The starting design is a 92-residue minibinder that lays a helix and a strand against a peptidase A2 domain-containing protein from the hookworm Ancylostoma duodenale.

Target sequence: MYVEAKVNQRPVSFLLDTGSDMTLLNENVWRSMGAPKLEKTNVVVKNASGSSVKIHGKLWCEFEIKGSRSEGYAYVTPHNSLLGLEWIQKNKNMSYYMRMMVAEVKADQNGNVAIEEVVP

Starting binder sequence: MKVLFPIPEKVDDFELVKSLLEQMLKRVGLKVKSIEKLEKGGRVYFEVDLESLEPEKDVKSEKFIDKDGNEHYKLFADENNPFSQIHFIIRR

Backbone model:
Amino acid sequence: MYVEAKVNQRPVSFLLDTGSDMTLLNENVWRSMGAPKLEKTNVVVKNASGSSVKIHGKLWCEFEIKGSRSEGYAYVTPHNSLLGLEWIQKNKNMSYYMRMMVAEVKADQNGNVAIEEVVP
Amino acid sequence: MKVLFPIPEKVDDFELVKSLLEQMLKRVGLKVKSIEKLEKGGRVYFEVDLESLEPEKDVKSEKFIDKDGNEHYKLFADENNPFSQIHFIIRR
């Protein structure tokens, strides 16, 4: 699932990854922005297989997703751009989508579960 | 088993919201068989078919009974992030 964003006013396509705390920015995308100076970082990022992801540095960004603007660090990497949980939570409209994480379930008298509407 | 997650109002990208839900369900260790959009009573839901409510991995959980007798069951994908949770309200 890809999410379209503006990062420092340039279009960037991110792979949605709620399993990543941090947002990653592909190095070729970073170069296309003019290769702005990166801050040093000691952050260790691991992929789904447990291998470390190489990080060149971090970049403070202004980003717009789903019509709301936010600010935060992206971590520049040779790997694909990933939209992580920190940016999702900072972004008003993306964090609003997280509200769906509540379900109501009706159990019968034997403890079996039935579908029921969740009241807001 | 099938459960209903209400889709937030004014959502214009159902595939994005579906992807968020599916990722979080898997992160808390639930086995998802299907996710389908369902309209019922003028409201829109994701109808999720789960193998069970019991996670297949060791995740933090919270269970309590509210004053109306409903069981609350929460699963946390990240102990340090309160937004990384799935919350079931089981009515008796």

All structures and binding effects described here are computed rather than measured, and they may be mistaken.

The binder's last strand pairs with the target, its H87, I89 and R91 forming backbone hydrogen bonds along target M101 to A107. Binder F5, on the first strand, rests against the same stretch. The binder's first helix covers a largely nonpolar surface that includes target L16, Y97, M98 and M100, and reaches the target loop at T18 and G19. The binder loop leading into this helix meets target Y96 and Y97.

Mutations always refer to the binder. Each variant is made from the incumbent, the best design so far, and compared with it.

## Variant 1: R27Y

R27Y replaces a helix arginine that lies against target T18 and G19 and hydrogen-bonds to the T18 backbone. For R27Y, predicted binding to the target is lower. The variant cannot be placed reliably on the target, so its contacts are unknown. Losing the arginine's hydrogen bond may be costly in this background. The starting design stays.

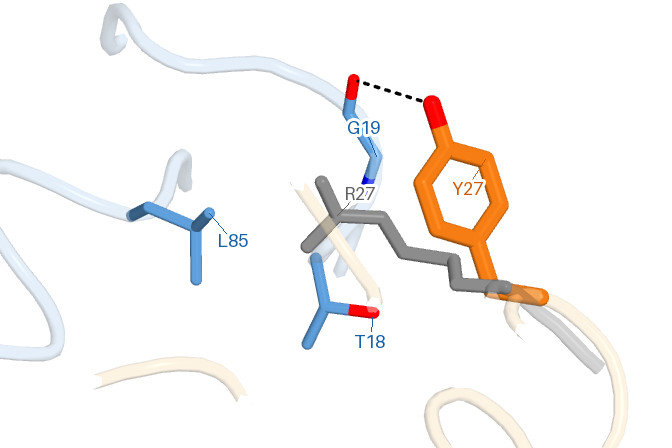
R27Y beside target T18, G19 and L85, with the old side chain in gray, the new one in orange and target residues in blue. Only one of the repeated predictions is pictured each time, with dashes for its possible hydrogen bonds; the text counts only contacts that most of the models share.

## Variant 2: F5L

Binder F5 covers target M101, V102 and A103. Compared with the incumbent, F5L is predicted to reduce affinity. The leucine only grazes target M100 and A103, which suggests that nonpolar character is not enough here without the reach and broad face of the ring. The mutation is dropped.

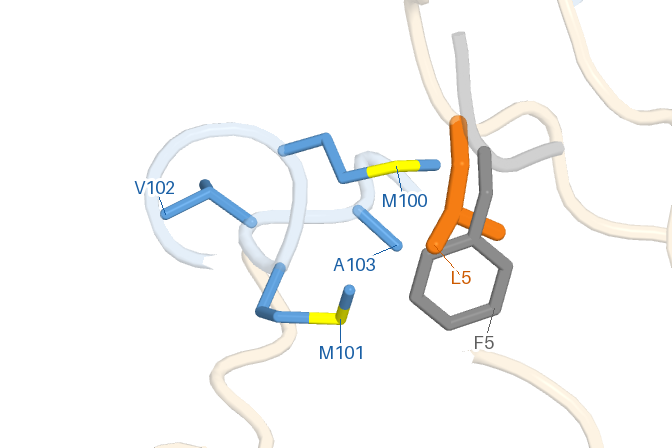
F5L beside target M100, M101, V102 and A103.

## Variant 3: L20V

L20V shortens a helix residue nestled among target L16, Y97, M98 and M100. We would expect this variant to bind more weakly than the incumbent, which is retained. No dependable binding geometry emerges. Valine may be too short to fill the site, and its branching near the backbone also suits a helix less well.

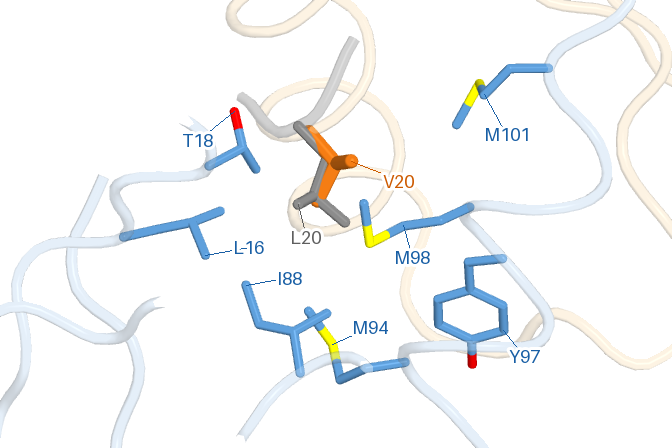
L20V amid target residues including L16, M94, Y97 and M98.

## Variant 4: F5M/L21V/I89V

This variant alters binder F5, which lies over target M101 to A103; binder L21, which touches target M100; and binder I89, whose side chain meets target V102. With F5M/L21V/I89V in place, the target is predicted to be engaged less well than by the incumbent.

Binder V89 keeps the backbone hydrogen bonds, but neither it nor M5 holds the contact with target V102, and binder V21 meets target Y97 instead of M100. Thinner packing around V102 is a plausible cause, although the three effects cannot be separated. None is kept.

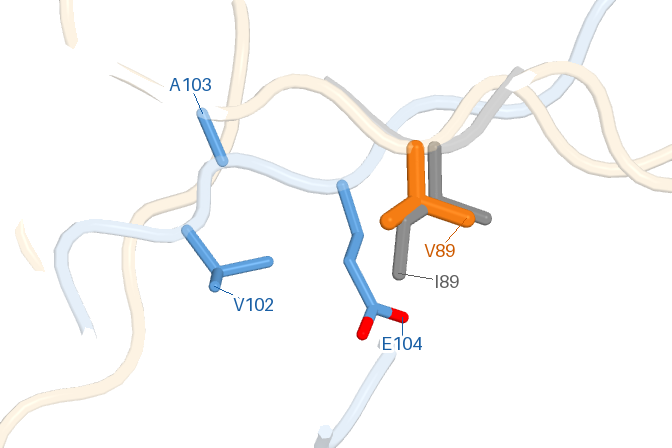
I89V beside target V102, A103 and E104.

## Variant 5: H87Y

Binder H87 leans on target V102 and pairs its backbone with target M101 and A103. According to the model, H87Y probably lowers affinity. The tyrosine touches target E104 instead, the backbone bonds at this position disappear, and binder R91 loses its packing against E104. The larger ring seems to disturb the strand pairing, and histidine stays.

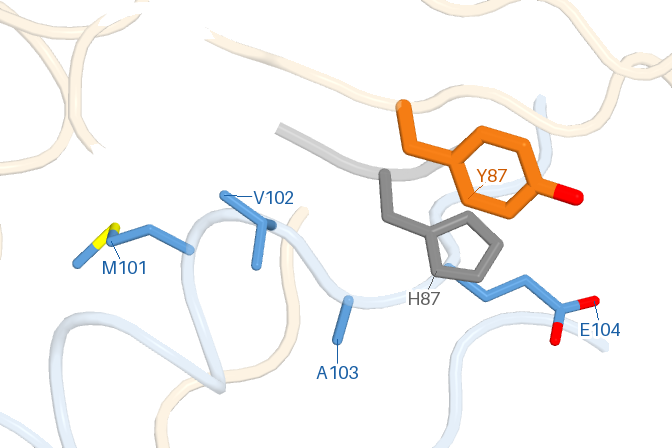
H87Y alongside target M101 to E104.

## Variant 6: V17A

V17A trims a helix residue facing target Y97 and M100. For this mutation, computed binding is higher. Alanine still touches both residues, and the preceding binder loop gains contacts: P8 with target R99, and K10 and V11 with target Y96. Binder L20 loses contact with target M98. A smaller side chain probably lets the loop settle closer to the target. V17A becomes the incumbent.

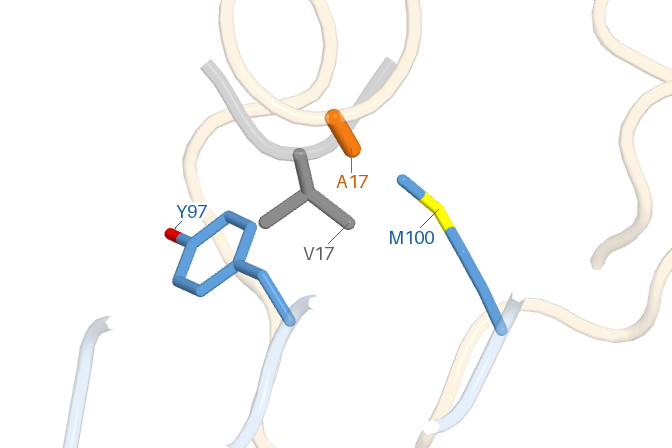
V17A facing target Y97 and M100.

## Variant 7: S19V/R27Y/L53F

In the incumbent, S19 touches target M1, R27 meets target T18 and G19, and the loop residue L53 has no persistent partner on the target. For S19V/R27Y/L53F, we would expect stronger binding than the incumbent's.

Binder V19 adds target L16 to its contact with M1. Binder Y27 lies against target T18 and G19 and hydrogen-bonds to target D17, while binder F53 reaches target V113. Elsewhere, binder F83 gains target S95 and M98. The wider nonpolar coverage and new hydrogen bond may both help, but no single mutation can be credited. Because R27Y alone fares worse in the starting design, it may either depend on its new background or be outweighed by its companions. All three are carried forward with V17A.

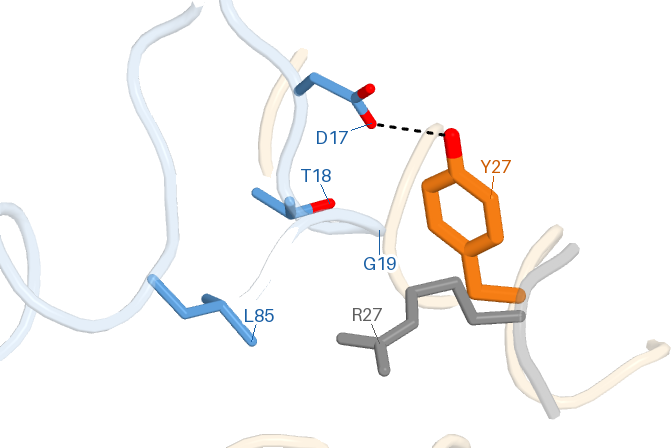
R27Y beside target D17, T18, G19 and L85.

## Variant 8: F83Y

F83Y adds a hydroxyl to a loop ring that contacts target Q89, S95 and M98. Relative to the incumbent, it is predicted to reduce affinity. Of these partners the tyrosine keeps only Q89, and binder K10 loses a backbone hydrogen bond to target Y96. The polar hydroxyl may be hard to accommodate where the ring previously sat. Phenylalanine is retained.

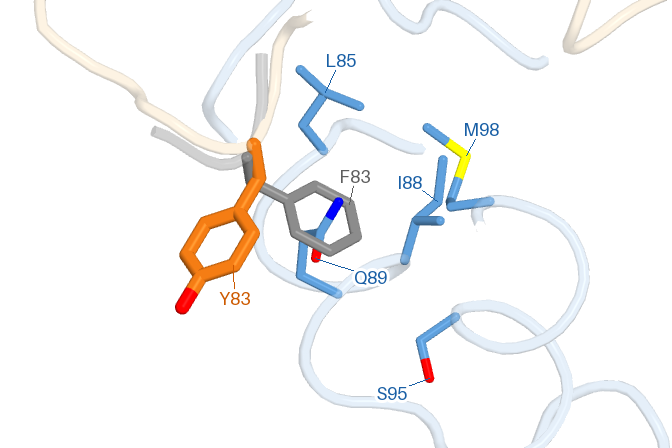
F83Y near target L85, I88, Q89, S95 and M98.

## Variant 9: A17V

A17V restores the original valine where alanine now touches target Y97 and M100. With valine back, modelled engagement of the target is far worse than the incumbent's. The side chain keeps only Y97. Binder P8 parts from target R99, and binder K10 and D13 lose backbone hydrogen bonds to target Y96 and Y97, respectively. Both directions of this exchange thus suggest that bulk at position 17 holds the neighboring loop away. Alanine stays.

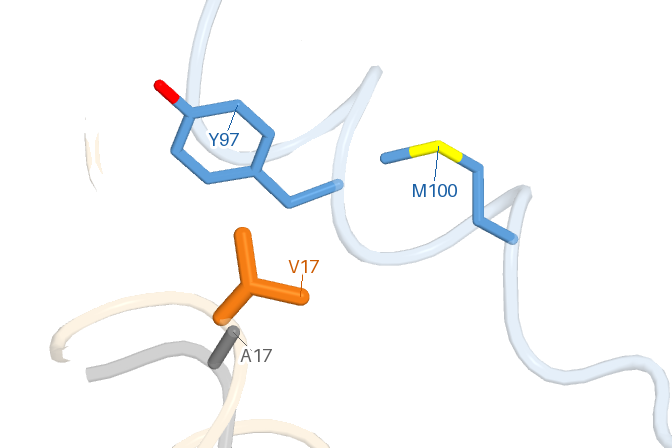
A17V facing target Y97 and M100.

## Variant 10: F5M/M24I/Q85L

All three positions border target M101. Binder F5 also covers target V102 and A103, binder M24 also meets target T18 and M98, and binder Q85 merely brushes M101. In the model, F5M/M24I/Q85L probably lowers affinity by a large margin.

Binder M5 retains only M101, neither I24 nor L85 makes lasting contact, and binder Y27 loses its bond to target D17. Isoleucine may lack methionine's flexible reach, and the ring at position 5 is again missing, but the blame cannot be apportioned. The set is discarded.

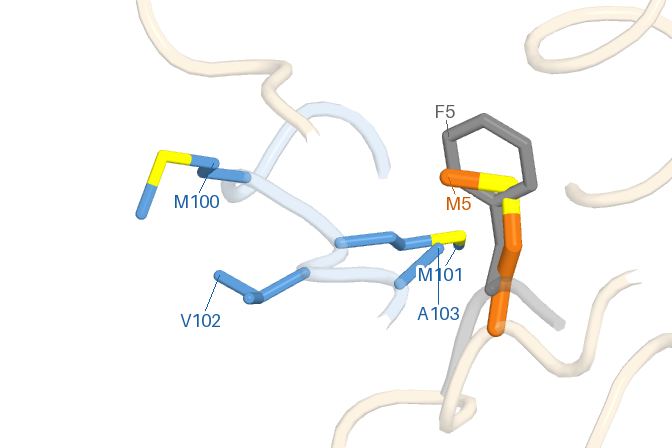
F5M beside target M100 to A103.

## Variant 11: F46L

Binder F46 extends from the third strand to target M100. For F46L, predicted binding is lower. Leucine makes only glancing contact with that methionine. Aromatic rings pack well against methionine side chains, and the smaller residue probably forfeits this interaction. The incumbent is unchanged.

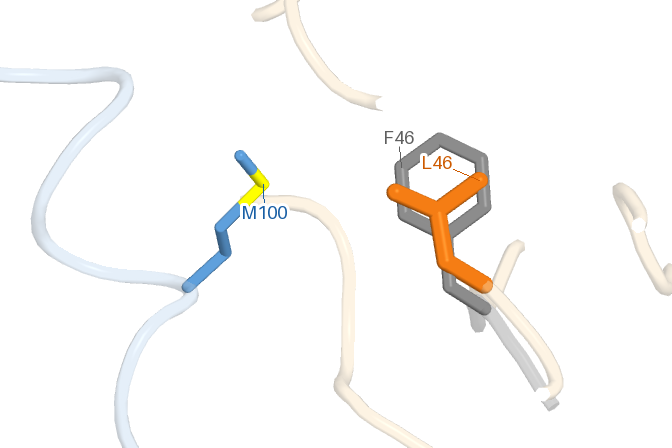
F46L beside target M100.

## Variant 12: V11A

The binder's loop residue V11 rests against target Y96 and Y97. Compared with the incumbent, V11A is predicted to reduce affinity sharply. Alanine touches only Y97, and binder P8 loses target R99. In contrast to position 17, this site seems to need valine's bulk to span the two tyrosines and steady the loop. Valine is kept.

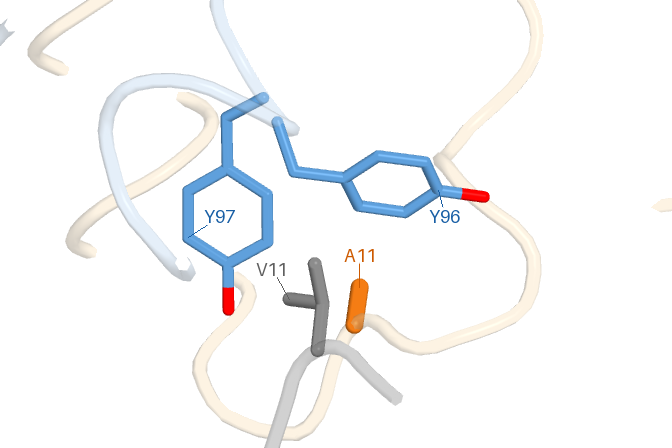
V11A beside target Y96 and Y97.

## Variant 13: P6E

P6E replaces a first-strand proline that only skims target M100 and V102. For this variant, we would expect binding to be stronger than the incumbent's. Glutamate skims the same residues, and binder F83 loses target S95, so the contacts do not explain the gain. One possibility is that restoring the backbone NH, which proline lacks, favors a more regular strand. P6E joins the incumbent.

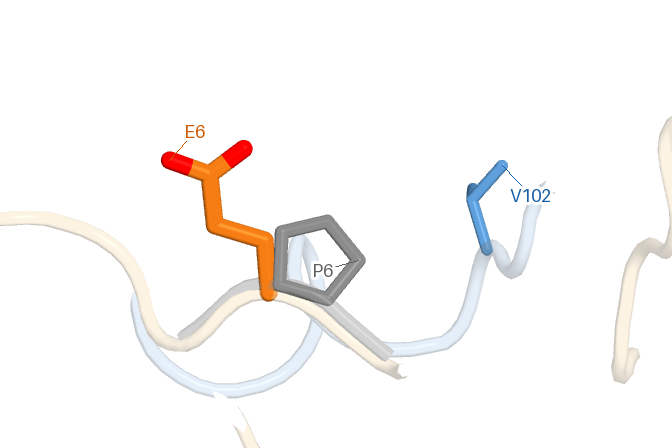
P6E near target V102.

## Variant 14: L20F/Y27S/I86Y

Binder L20 now touches target L16 and Y97, binder Y27 meets target D17 to G19, and binder I86 rests on target M101. With L20F/Y27S/I86Y in place, the target is predicted to be engaged far less well than by the incumbent.

Binder F20 contacts a broader patch, adding target T18, I88, M94 and M98. However, binder S27 has no stable partner, Y86 moves to target M98 and R99, and the whole binder shifts, taking its P8 off target Y96 and R99. The larger rings may displace the binder while serine releases the target loop, although neither effect is isolated. None of the three is adopted.

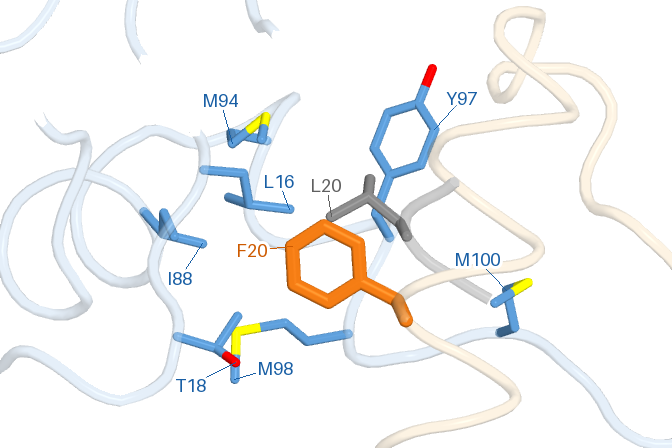
L20F amid target residues including L16, T18, I88, M94, Y97 and M98.

## Variant 15: K2G/P8D/Q23K

Binder K2 touches target I115, and binder P8 sits against target Y96, R99 and M100. Binder Q23 hydrogen-bonds to the backbone of target L16 and T18 and to the T18 side chain. The model indicates that K2G/P8D/Q23K probably lowers affinity greatly.

Binder G2 scarcely reaches I115, and D8 forms a salt bridge with target R99 but loses M100. Binder K23 touches T18 without any of glutamine's hydrogen bonds, perhaps because lysine cannot both donate and accept as an amide does. The new charge pair apparently fails to repay the combined losses, and the incumbent stands.

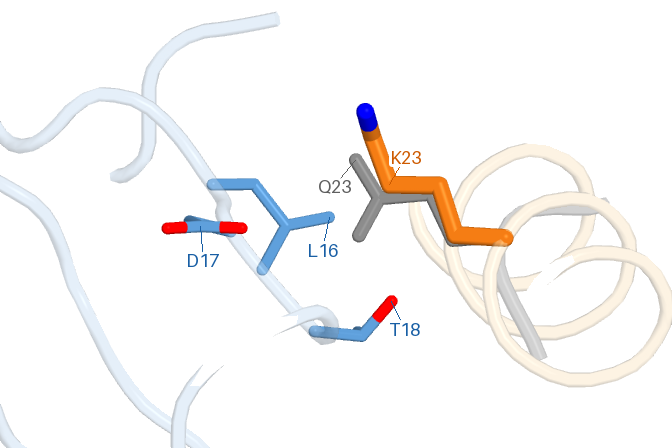
Q23K beside target L16, D17 and T18.

## Variant 16: V44L

Binder V44, on the third strand, makes no sustained contact with the target. For V44L, computed binding is about steady. Leucine makes none either, so this conservative exchange is probably tolerated because it lies outside the interface. The incumbent keeps valine.

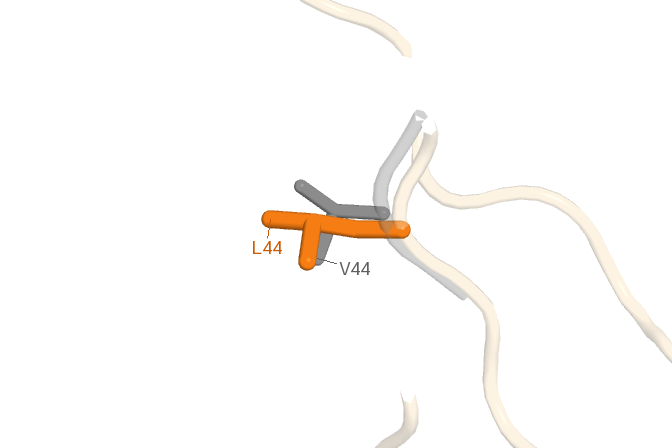
V44L, with no target residue near enough to show.

## Variant 17: L75I

Binder L75, on the fifth strand, has no regular partner on the target. Against the incumbent, L75I is predicted to reduce affinity. Isoleucine also lacks a partner, while hydrogen bonds appear from binder L4 to target E104 and from binder N81 to target Q89. These contacts do not account for the result, which might reflect packing within the binder. Leucine is retained.

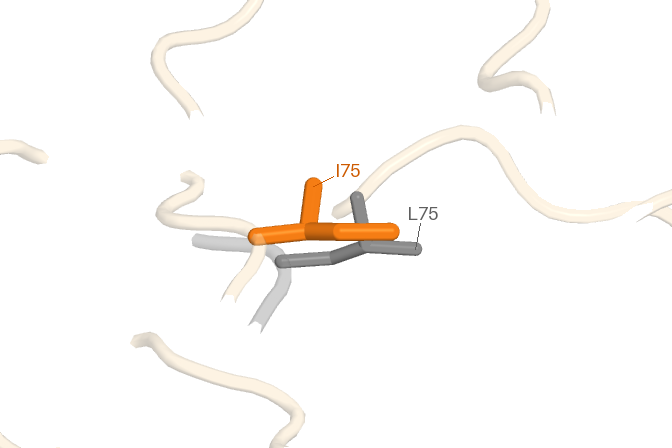
L75I, with no target residue close enough to include.

## The final design

The best design overall is variant 13, which carries P6E/V17A/S19V/R27Y/L53F. It is predicted to bind far better than the starting design, and its interface is modelled with confidence.

Final binder sequence: MKVLFEIPEKVDDFELAKVLLEQMLKYVGLKVKSIEKLEKGGRVYFEVDLESFEPEKDVKSEKFIDKDGNEHYKLFADENNPFSQIHFIIRR

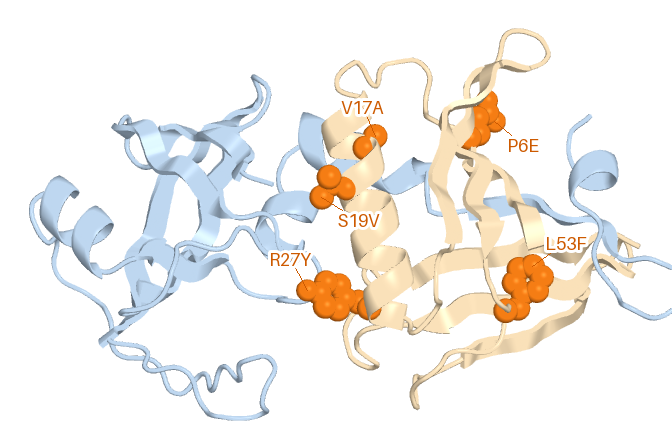
The final complex, with the target in pale blue, the binder in pale orange and the side chains that differ from the start as orange spheres.

## What the target wants from a binder

The predictions favor a binder strand paired with target M101 to A107, here through H87, I89 and R91. Phenylalanine suits the supporting positions: binder F5 over target M101 to A103, F46 on target M100 and F83 by target Q89. Glutamate is preferred to proline at binder position 6, for reasons the contacts leave open.

Around target Y96 and Y97, side-chain size appears decisive. The predictions favor a small alanine at binder position 17, valine at 11 and leucine at 20. Evidence from combined mutations, which is less certain, supports a hydrogen-bonding amide at binder position 23, a long, flexible nonpolar chain at 24, and V19, Y27 and F53 as a set.

The predictions disfavor shrinking binder positions 5, 11, 20 or 46, returning valine to 17, placing tyrosine at 83 or 87, and exchanging L75 for isoleucine. They also caution against judging a variant by a new salt bridge or a broader patch of contact when existing hydrogen bonds and packing are lost along the way.